The starting design was a nanobody modelled against thiamine diphosphokinase from Synergistales.

Target sequence: MGSIITEAFAIERIPPISDEKVLVVAGGKSPSDAWLKTISRQFDVWVADKGIQCCRNIDVVPVAIVGDGDSSSLEDWDWAAERGAKIYRYPKDKDYTDLQLTLMQIGNIYRSPSVFVTAGLGGRLDHTLSNVFSLIWAQRWGVDTLGFIGEDESFILLKDKERLTVHFDEKPFALSLLSLTPRSDGVSLKGVKWELEDVSLKLEEPFAVSNELRKEERDVYLSIKSGCVGVYICLSEKRLKKAGF

Starting nanobody: EVQLVESGGGLVQPGGSLRLSCAASGRNKTIFAEAWFRQAPGQEREFVAGINLIDGSILYADSVRGRFTNSRDNSKNTLYLQMNSLRAEDTAVYYCAAMITLYYDPKTSPELYDYWGQGTLVTVSS

This is the structural model for those sequences.
């Protein structure tokens, strides 16, 4: 009910993920068509400008497209609009990124949306960092930003008093925790080689990276008392080496 | 939801000045544009000034350009209308309006605004 399922893992959260589930397809590195088609079934799909090509490639009509129309093919926009997609157009010269505008409009449309972003990681480092900070920023606009979900890597946000369970059907290459606030307190991590019990993580001291599941374990349990932690899941070492990691 | 509260209206002589304020509060909705409209007795509501909060651009009706200044204090979430060189024809109820739908350009049509204040009366009379 409140679960989100990929072929590699499923997640559950306390408090539960909303029934109003939104997937934003950003303009970053595209996942495979098969992966995107499968994951999108669980969501209302929204597109930030450049992400429309991904949807068209798999014949998935988004609920909405947000952008200025200059950085995307007009043909792709027309394709979607003819099939019922709502178009939210904005000025070319603006103070906000495509992702930020998309998240703000989602917050106005839905009562209590939970949002994952896909195709928002990879490529230029500055865009990736901007996207991560935009999800933190958007929380004040009525959007429950869950993080990034992808074929080769995911980055899930865990906030004040939240608990997360991840069930892996495919063991990750690495699992890392990063504080996204100056300090995150009461952080616990179970089911891994290097467990944590009620510890503090600091933004500038990234000491909880590159963990592994225990040999027989398929479930990872995370909790936090205060702050915001990013949970990085890497499913493929080869994919990261191809992208220059 | 979004709540808009206007203040600063009153009686003023021709040539005088007034400053209107519109405080926005409410739920976690994002406002993409704010505007002032006015309605004189027996007339339709007309656009006065607007601000696009995405790019900061400001638009004025021709009848007020050069006399009115639209500005915003983002820290107080408050829209201001400085009205100088007031004329009898500026007499109206002034309304603050907010738009939560993303549009390319500032819009002057009242039906595109989602939230409205109760209005504040400005009377310019000798």
């Amino acid at each position: 009910m409140g679960s989100i399922i990929t072929e590699a893992f499923a997640i559950e959260r306390i408090p539960p993920i909303s029934d109003e589930k939104v997937l934003v397809v950003a303009g970053g590195k595209s996942p495979s068509d098969a992966w995107l088609k499968t994951i999108s079934r669980q969501f209302d799909v929204w597109v930030a400008d450049k992400g429309i090509q991904c949807c068209r490639n798999i014949d998935v009509v988004p609920v909405a497209i947000v952008g200025d129309g200059d950085s995307s093919s007009l043909e792709d926009w027309d394709w979607a609009a003819e099939r019922g997609a709502k178009i939210y157009r904005y000025p070319k010269d603006k103070d906000y990124t495509d992702l930020q505008l998309t998240l703000m409009q989602i917050g106005n449309i839905y009562r209590s949306p939970s949002v994952f972003v896909t195709a928002g990681l990879g490529g230029r480092l500055d865009h990736t960092l901007s996207n991560v900070f935009s999800l933190i920023w958007a929380q004040r606009w009525g959007v429950d930003t869950l993080g990034f979900i992808g074929e080769d890597e995911s980055f899930i946000l865990l906030k004040d008093k939240e608990r997360l369970t991840v069930h892996f059907d495919e063991k990750p290459f690495a699992l890392s925790l990063l504080s996204l606030t100056p300090r995150s307190d009461g952080v616990s991590l179970k089911g891994v080689k290097w467990e944590l019990e009620d510890v503090s993580l600091k933004l500038e001291e990234p000491f909880a990276v590159s963990n592994e599941l225990r040999k027989e374990e398929r479930d990872v349990y995370l909790s936090i008392k205060s702050g915001c932690v990013g949970v990085y899941i890497c499913l493929s070492e080869k994919r990261l080496k191809k992208a220059g990691f | 939801e979004v709540q808009l509260v206007e203040s600063g209206g009153g009686l003023v002589q021709p040539g005088g000045s007034l400053r209107l304020s519109c405080a926005a509060s409410g739920r976690n909705k994002t406002i993409f544009a704010e505007a002032w409209f006015r309605q004189a007795p027996g007339q339709e509501r007309e656009f006065v000034a607007g601000i696009n909060l995405i790019d900061g651009s400001i638009l004025y009706a021709d009848s007020v350009r050069g006399r009115f200044t639209n500005s915003r204090d983002n820290s107080k979430n408050t829209l201001y209308l400085q009205m100088n060189s007031l004329r009898a024809e500026d007499t109206a109820v002034y309304y603050c309006a907010a738009m939560i739908t993303l549009y390319y350009d500032p819009k002057t049509s009242p039906e595109l605004y989602d939230y409205w204040g109760q209005g504040t009366l400005v009377t310019v009379s000798s």

Residues are numbered sequentially along each chain, without an antibody numbering scheme. All structures and outcomes here are computed predictions, and none comes from an experiment.

The nanobody sat across a target helix and a neighbouring strand and loop. In CDR1, Lys29 and Thr30 hydrogen-bonded to the target's Asn108, while Thr30 and Phe32 lay against its Met104. In CDR2, Ile54 and Asp55 met the target's Pro91. CDR3 spanned the site, with Ile100 at the target's Asn108, Leu102 on its Tyr88 and Tyr90, and Tyr104 on its Tyr90 and Pro91.

The first variant combined Thr30Asn with Tyr104Asp, and predicted binding was improved. Asn30 kept the threonine's contacts and added hydrogen bonds to the target's Asn108 and the backbone of its Met104 and Trp141, plausibly because an amide reaches further and can both donate and accept. Asp104 rested against the target's Arg89 and Tyr90, leaving Pro91. Nearby, the binder's Tyr103 gained a backbone hydrogen bond with that arginine, while Ile54 lost touch with the target's Tyr96. Neither substitution could be credited separately, and this became the working design.

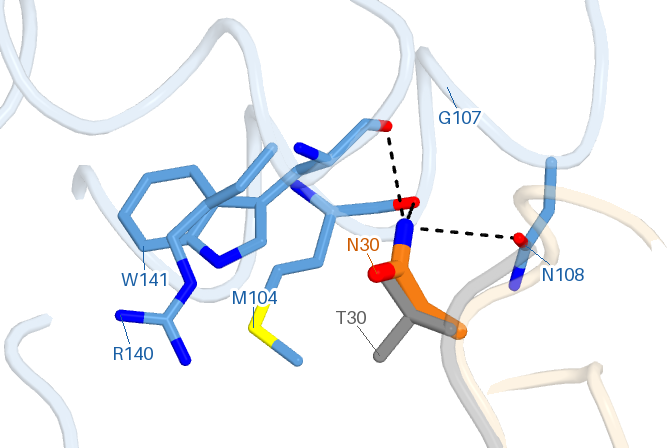
Thr30Asn beside the target's Met104, Asn108 and Trp141, with the old side chain gray, the new one orange and target residues blue. In every panel, a dashed line is a polar contact in that particular model; the discussion ignores those that don't recur across predictions.

Phe32Asn was predicted to weaken binding sharply. The phenyl ring had lain against Met104 and Gln105 of the target helix, and with asparagine the nanobody could not be placed reliably. A small polar amide probably could not replace that broad nonpolar surface. Phe32 was retained.

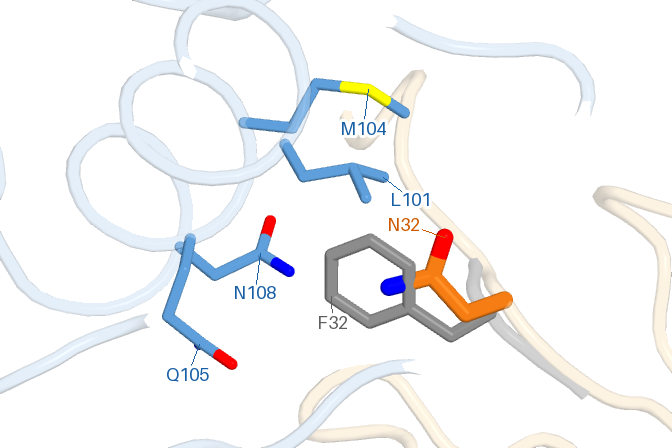
Phe32Asn, overlaid on the earlier pose, near the target's Met104 and Gln105.

With Ile54Met and Leu102Gly together, computed binding went down steeply. Ile54 had touched the target's Pro91, Lys94 and Leu101, and Leu102 its Tyr88, Tyr90 and Leu101. No dependable binding mode remained. Glycine removes the leucine's hydrophobic contact and loosens the loop, although the flexible methionine may also have contributed. Both were discarded.

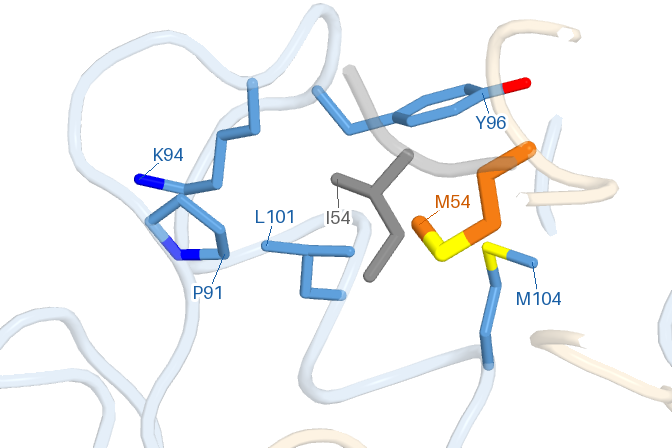
Ile54Met near the target's Pro91, Lys94 and Leu101.

The pair Tyr103Pro and Pro106Val was expected to enhance affinity. Proline, which has no backbone NH, lost the tyrosine's hydrogen bond with the target's Arg89 and only grazed Arg89, Tyr90 and Pro91. Position 106 made no lasting contact before or after. The contacts did not explain the gain, though relocating a proline may have altered the shape of CDR3. Both substitutions entered the working design.

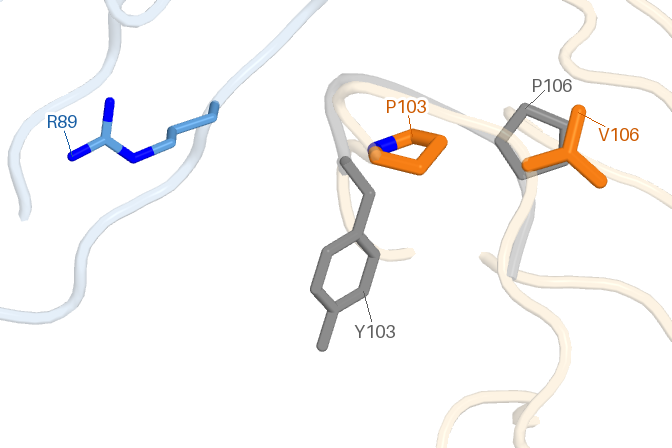
Tyr103Pro and Pro106Val, with the target's Arg89.

Ile100Leu with Thr101Lys was predicted to impair binding severely. Ile100 had made backbone hydrogen bonds to the target's Gln105 and Asn108, and Thr101 had leaned on its Tyr88. The variant had no well-defined position on the target. Both original residues are β-branched and favor an extended backbone, which their replacements may have supported less well. The working design stood.

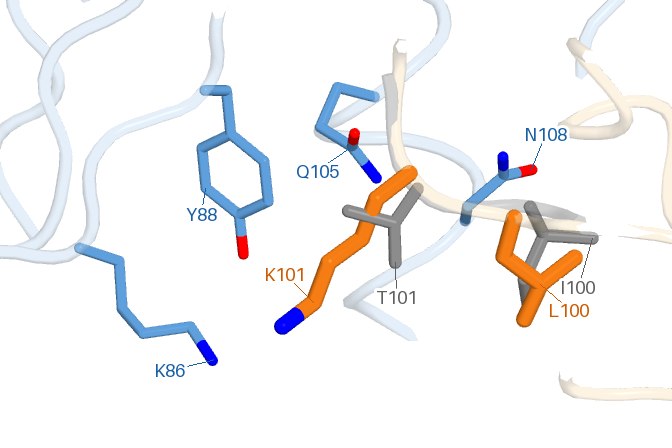
Ile100Leu and Thr101Lys, overlaid on the earlier pose, near the target's Tyr88, Gln105 and Asn108.

Asn30Gly, made alone, was expected to reduce affinity greatly. The asparagine had hydrogen-bonded to the target's Asn108 and Met104 backbone and nestled against its Trp141. With glycine, the model found no convincing complex. The side chain therefore seemed to be an anchor, though added backbone flexibility could also have mattered. Asn30 stayed.

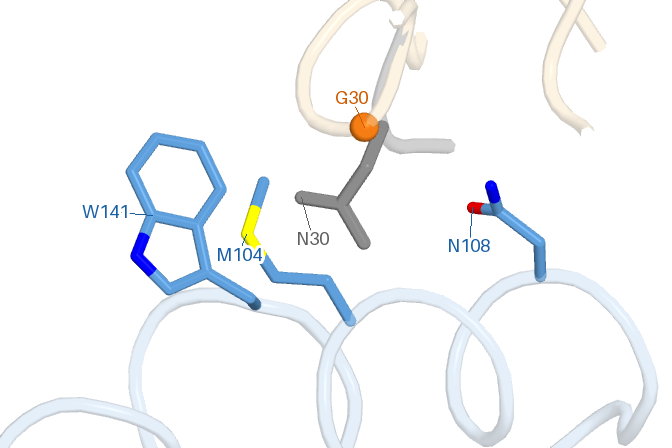
Asn30Gly, overlaid on the earlier pose, beside the target's Met104, Asn108 and Trp141.

For Lys29Arg plus Phe32Tyr, predicted binding was much reduced. Lys29 had bonded to the backbone of the target's Asn108, and Phe32 had covered its Met104 and Gln105. Although both substitutions were conservative, the docking became uncertain. The bulkier guanidinium or the added hydroxyl may have fitted poorly against the helix, and neither was kept.

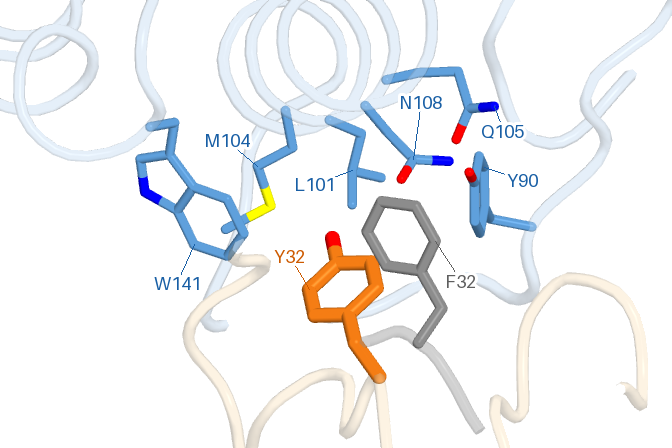
Phe32Tyr among the target's Leu101, Met104 and Gln105.

Computed binding went up with Lys107Gln. Neither residue at this CDR3 position touched the target consistently, but the binder's Asn30 regained a hydrogen bond to the backbone of the target's Trp141 and settled against its Asn108. The benefit was presumably indirect, perhaps through loop shape or the removal of a positive charge. Gln107 joined the working design.

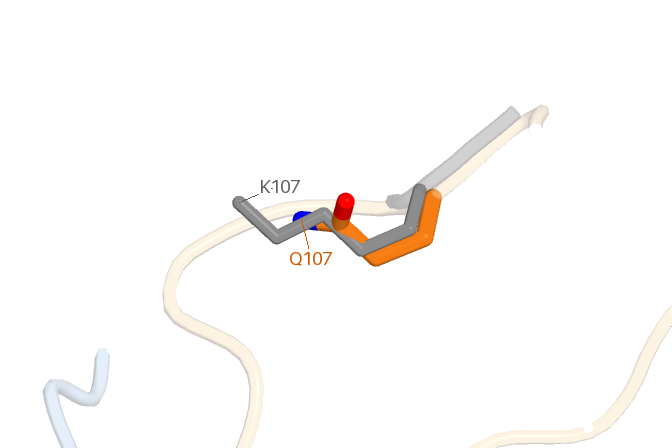
Lys107Gln, with no target residue close enough to be drawn.

Asn30Gly paired with Ile54Asp was predicted to weaken binding drastically. Asn30 had been bonding to the target's Met104, Asn108 and Trp141, and Ile54 had rested on its Pro91 and Leu101. No trustworthy arrangement emerged. Placing a carboxylate on nonpolar residues is generally costly, but Asn30Gly had been damaging by itself, so this variant said little about position 54. It was set aside.

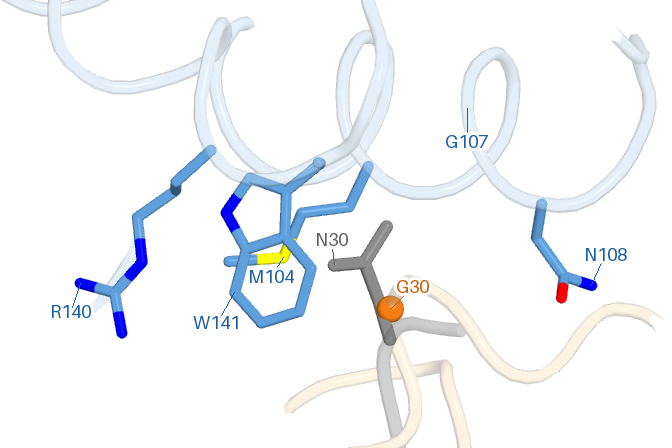
Asn30Gly near the target's Met104, Asn108 and Trp141.

Combining Phe32Tyr with Ile100Thr greatly reduced predicted binding. Phe32 and Ile100 had both engaged the target helix, sharing Gln105, and the variant could not be positioned with any certainty. Threonine preserves β-branching but is smaller and more polar, so either new hydroxyl might have been unwelcome. The working design was unchanged.

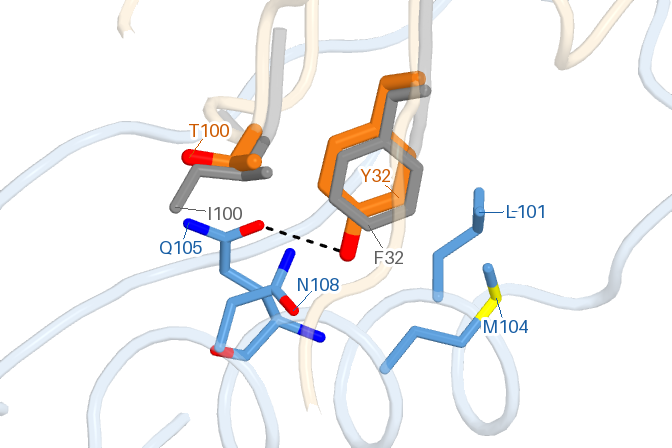
Phe32Tyr and Ile100Thr near the target's Met104, Gln105 and Asn108.

Met99Gly together with Pro103Tyr was predicted to strengthen binding. Where proline had only brushed the target, the restored tyrosine again formed a backbone hydrogen bond with the target's Arg89. Position 99 had no persistent contact in either form. The recovered bond may have helped, but the opposite exchange at 103 had also been part of an improvement, so the accompanying substitutions could have driven both results. Both changes were carried forward.

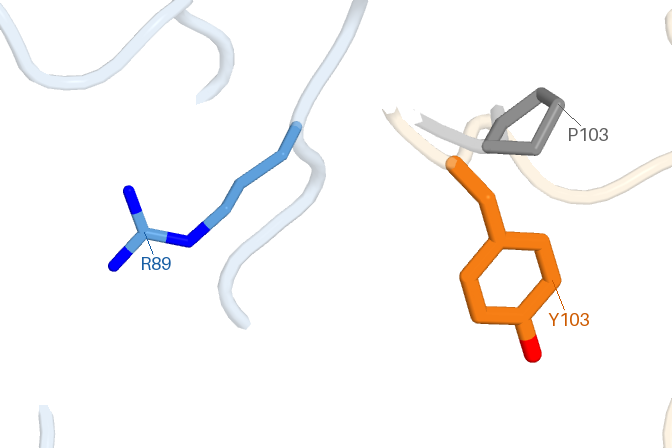
Pro103Tyr beside the target's Arg89.

Ala33Gly with Asp105Glu left predicted binding essentially unchanged. Neither binder position held a contact with the target before or after, consistent with some tolerance for small changes away from the interface. The pair was not adopted.

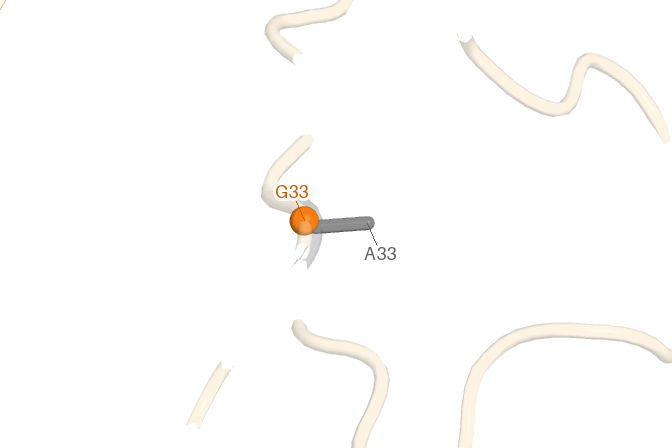
Ala33Gly, with no target residue near enough to be shown.

Asp55His and Ile100Gln were together expected to reduce affinity substantially. Asp55 had touched the target's Pro91, while Ile100 had lain against its Asn108 and bonded through the backbone to Gln105 and Asn108. The modelled complex lost definition. Glutamine could in principle make the same backbone bonds, so the isoleucine's shape may have mattered, or histidine may have crowded the proline. Both were dropped.

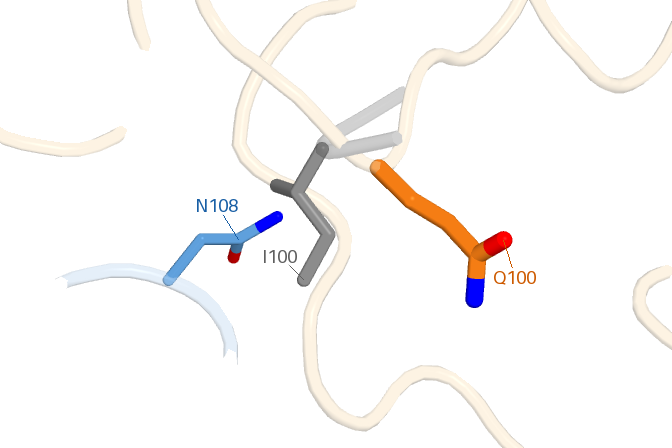
Ile100Gln beside the target's Asn108.

When Phe32Tyr was joined by Asp104Ile, computed binding went far down. Phe32 had sat on the target's Met104 and Gln105. Asp104 had lain against the target's Arg89 and Tyr90, with a backbone hydrogen bond to the arginine. No reliable placement was found. Isoleucine gave up a negative charge near that arginine, but every variant containing Tyr32 had fared badly, making the tyrosine a suspect even though it was never tried alone. The working design was kept.

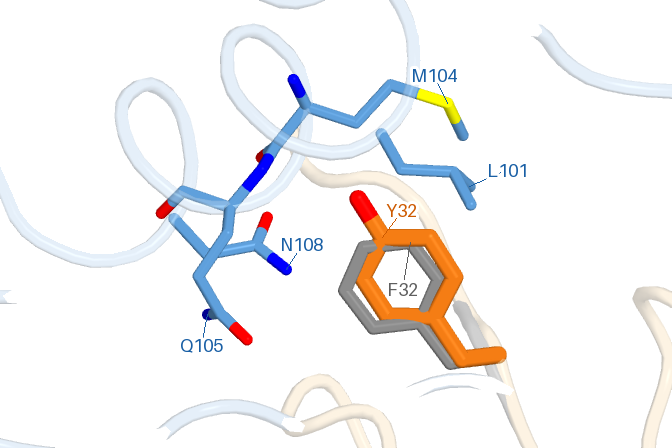
Phe32Tyr, overlaid on the earlier pose, near the target's Leu101, Met104 and Gln105.

The best design overall thus carried Thr30Asn, Met99Gly, Tyr104Asp, Pro106Val and Lys107Gln, with position 103 back at tyrosine. Its predicted binding was greatly improved over the start, and its interface was modelled with confidence.

Final nanobody: EVQLVESGGGLVQPGGSLRLSCAASGRNKNIFAEAWFRQAPGQEREFVAGINLIDGSILYADSVRGRFTNSRDNSKNTLYLQMNSLRAEDTAVYYCAAGITLYDDVQTSPELYDYWGQGTLVTVSS

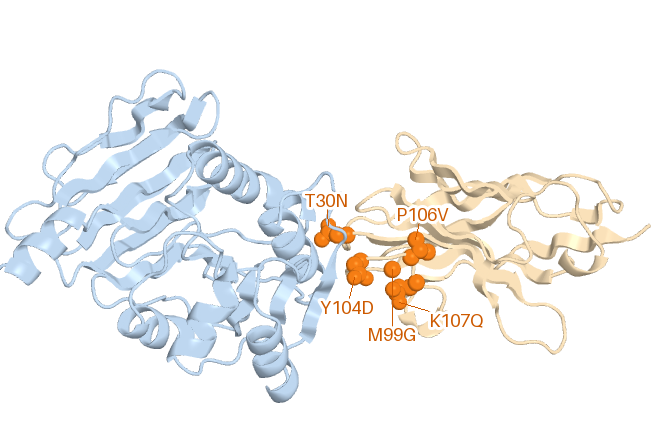
The final complex, with the target pale blue, the binder pale orange and side chains that differ from the start as orange spheres.

For this target, the predictions favored polar anchoring beside hydrophobic contact. The clearest preferences were an amide at binder position 30, bonding to the target's Met104, Asn108 and Trp141, and a phenyl ring at 32, covering its Met104 and Gln105. Glycine at 30 and asparagine at 32 were each strongly disfavored.

Evidence from paired substitutions was less direct. It favored branched nonpolar residues at binder positions 54, 100 and 102, facing the target's Pro91, Asn108 and Tyr88 respectively, along with keeping Lys29, Asp55 and Thr101. The best design also paired the backbone of Tyr103 and Asp104 with the target's Arg89, although the bond from 103 appeared dispensable. The predictions argued for avoiding tyrosine at 32 and wariness about even conservative changes against the helix, while leaving room to adjust CDR3 positions outside the interface, such as 99, 106 and 107.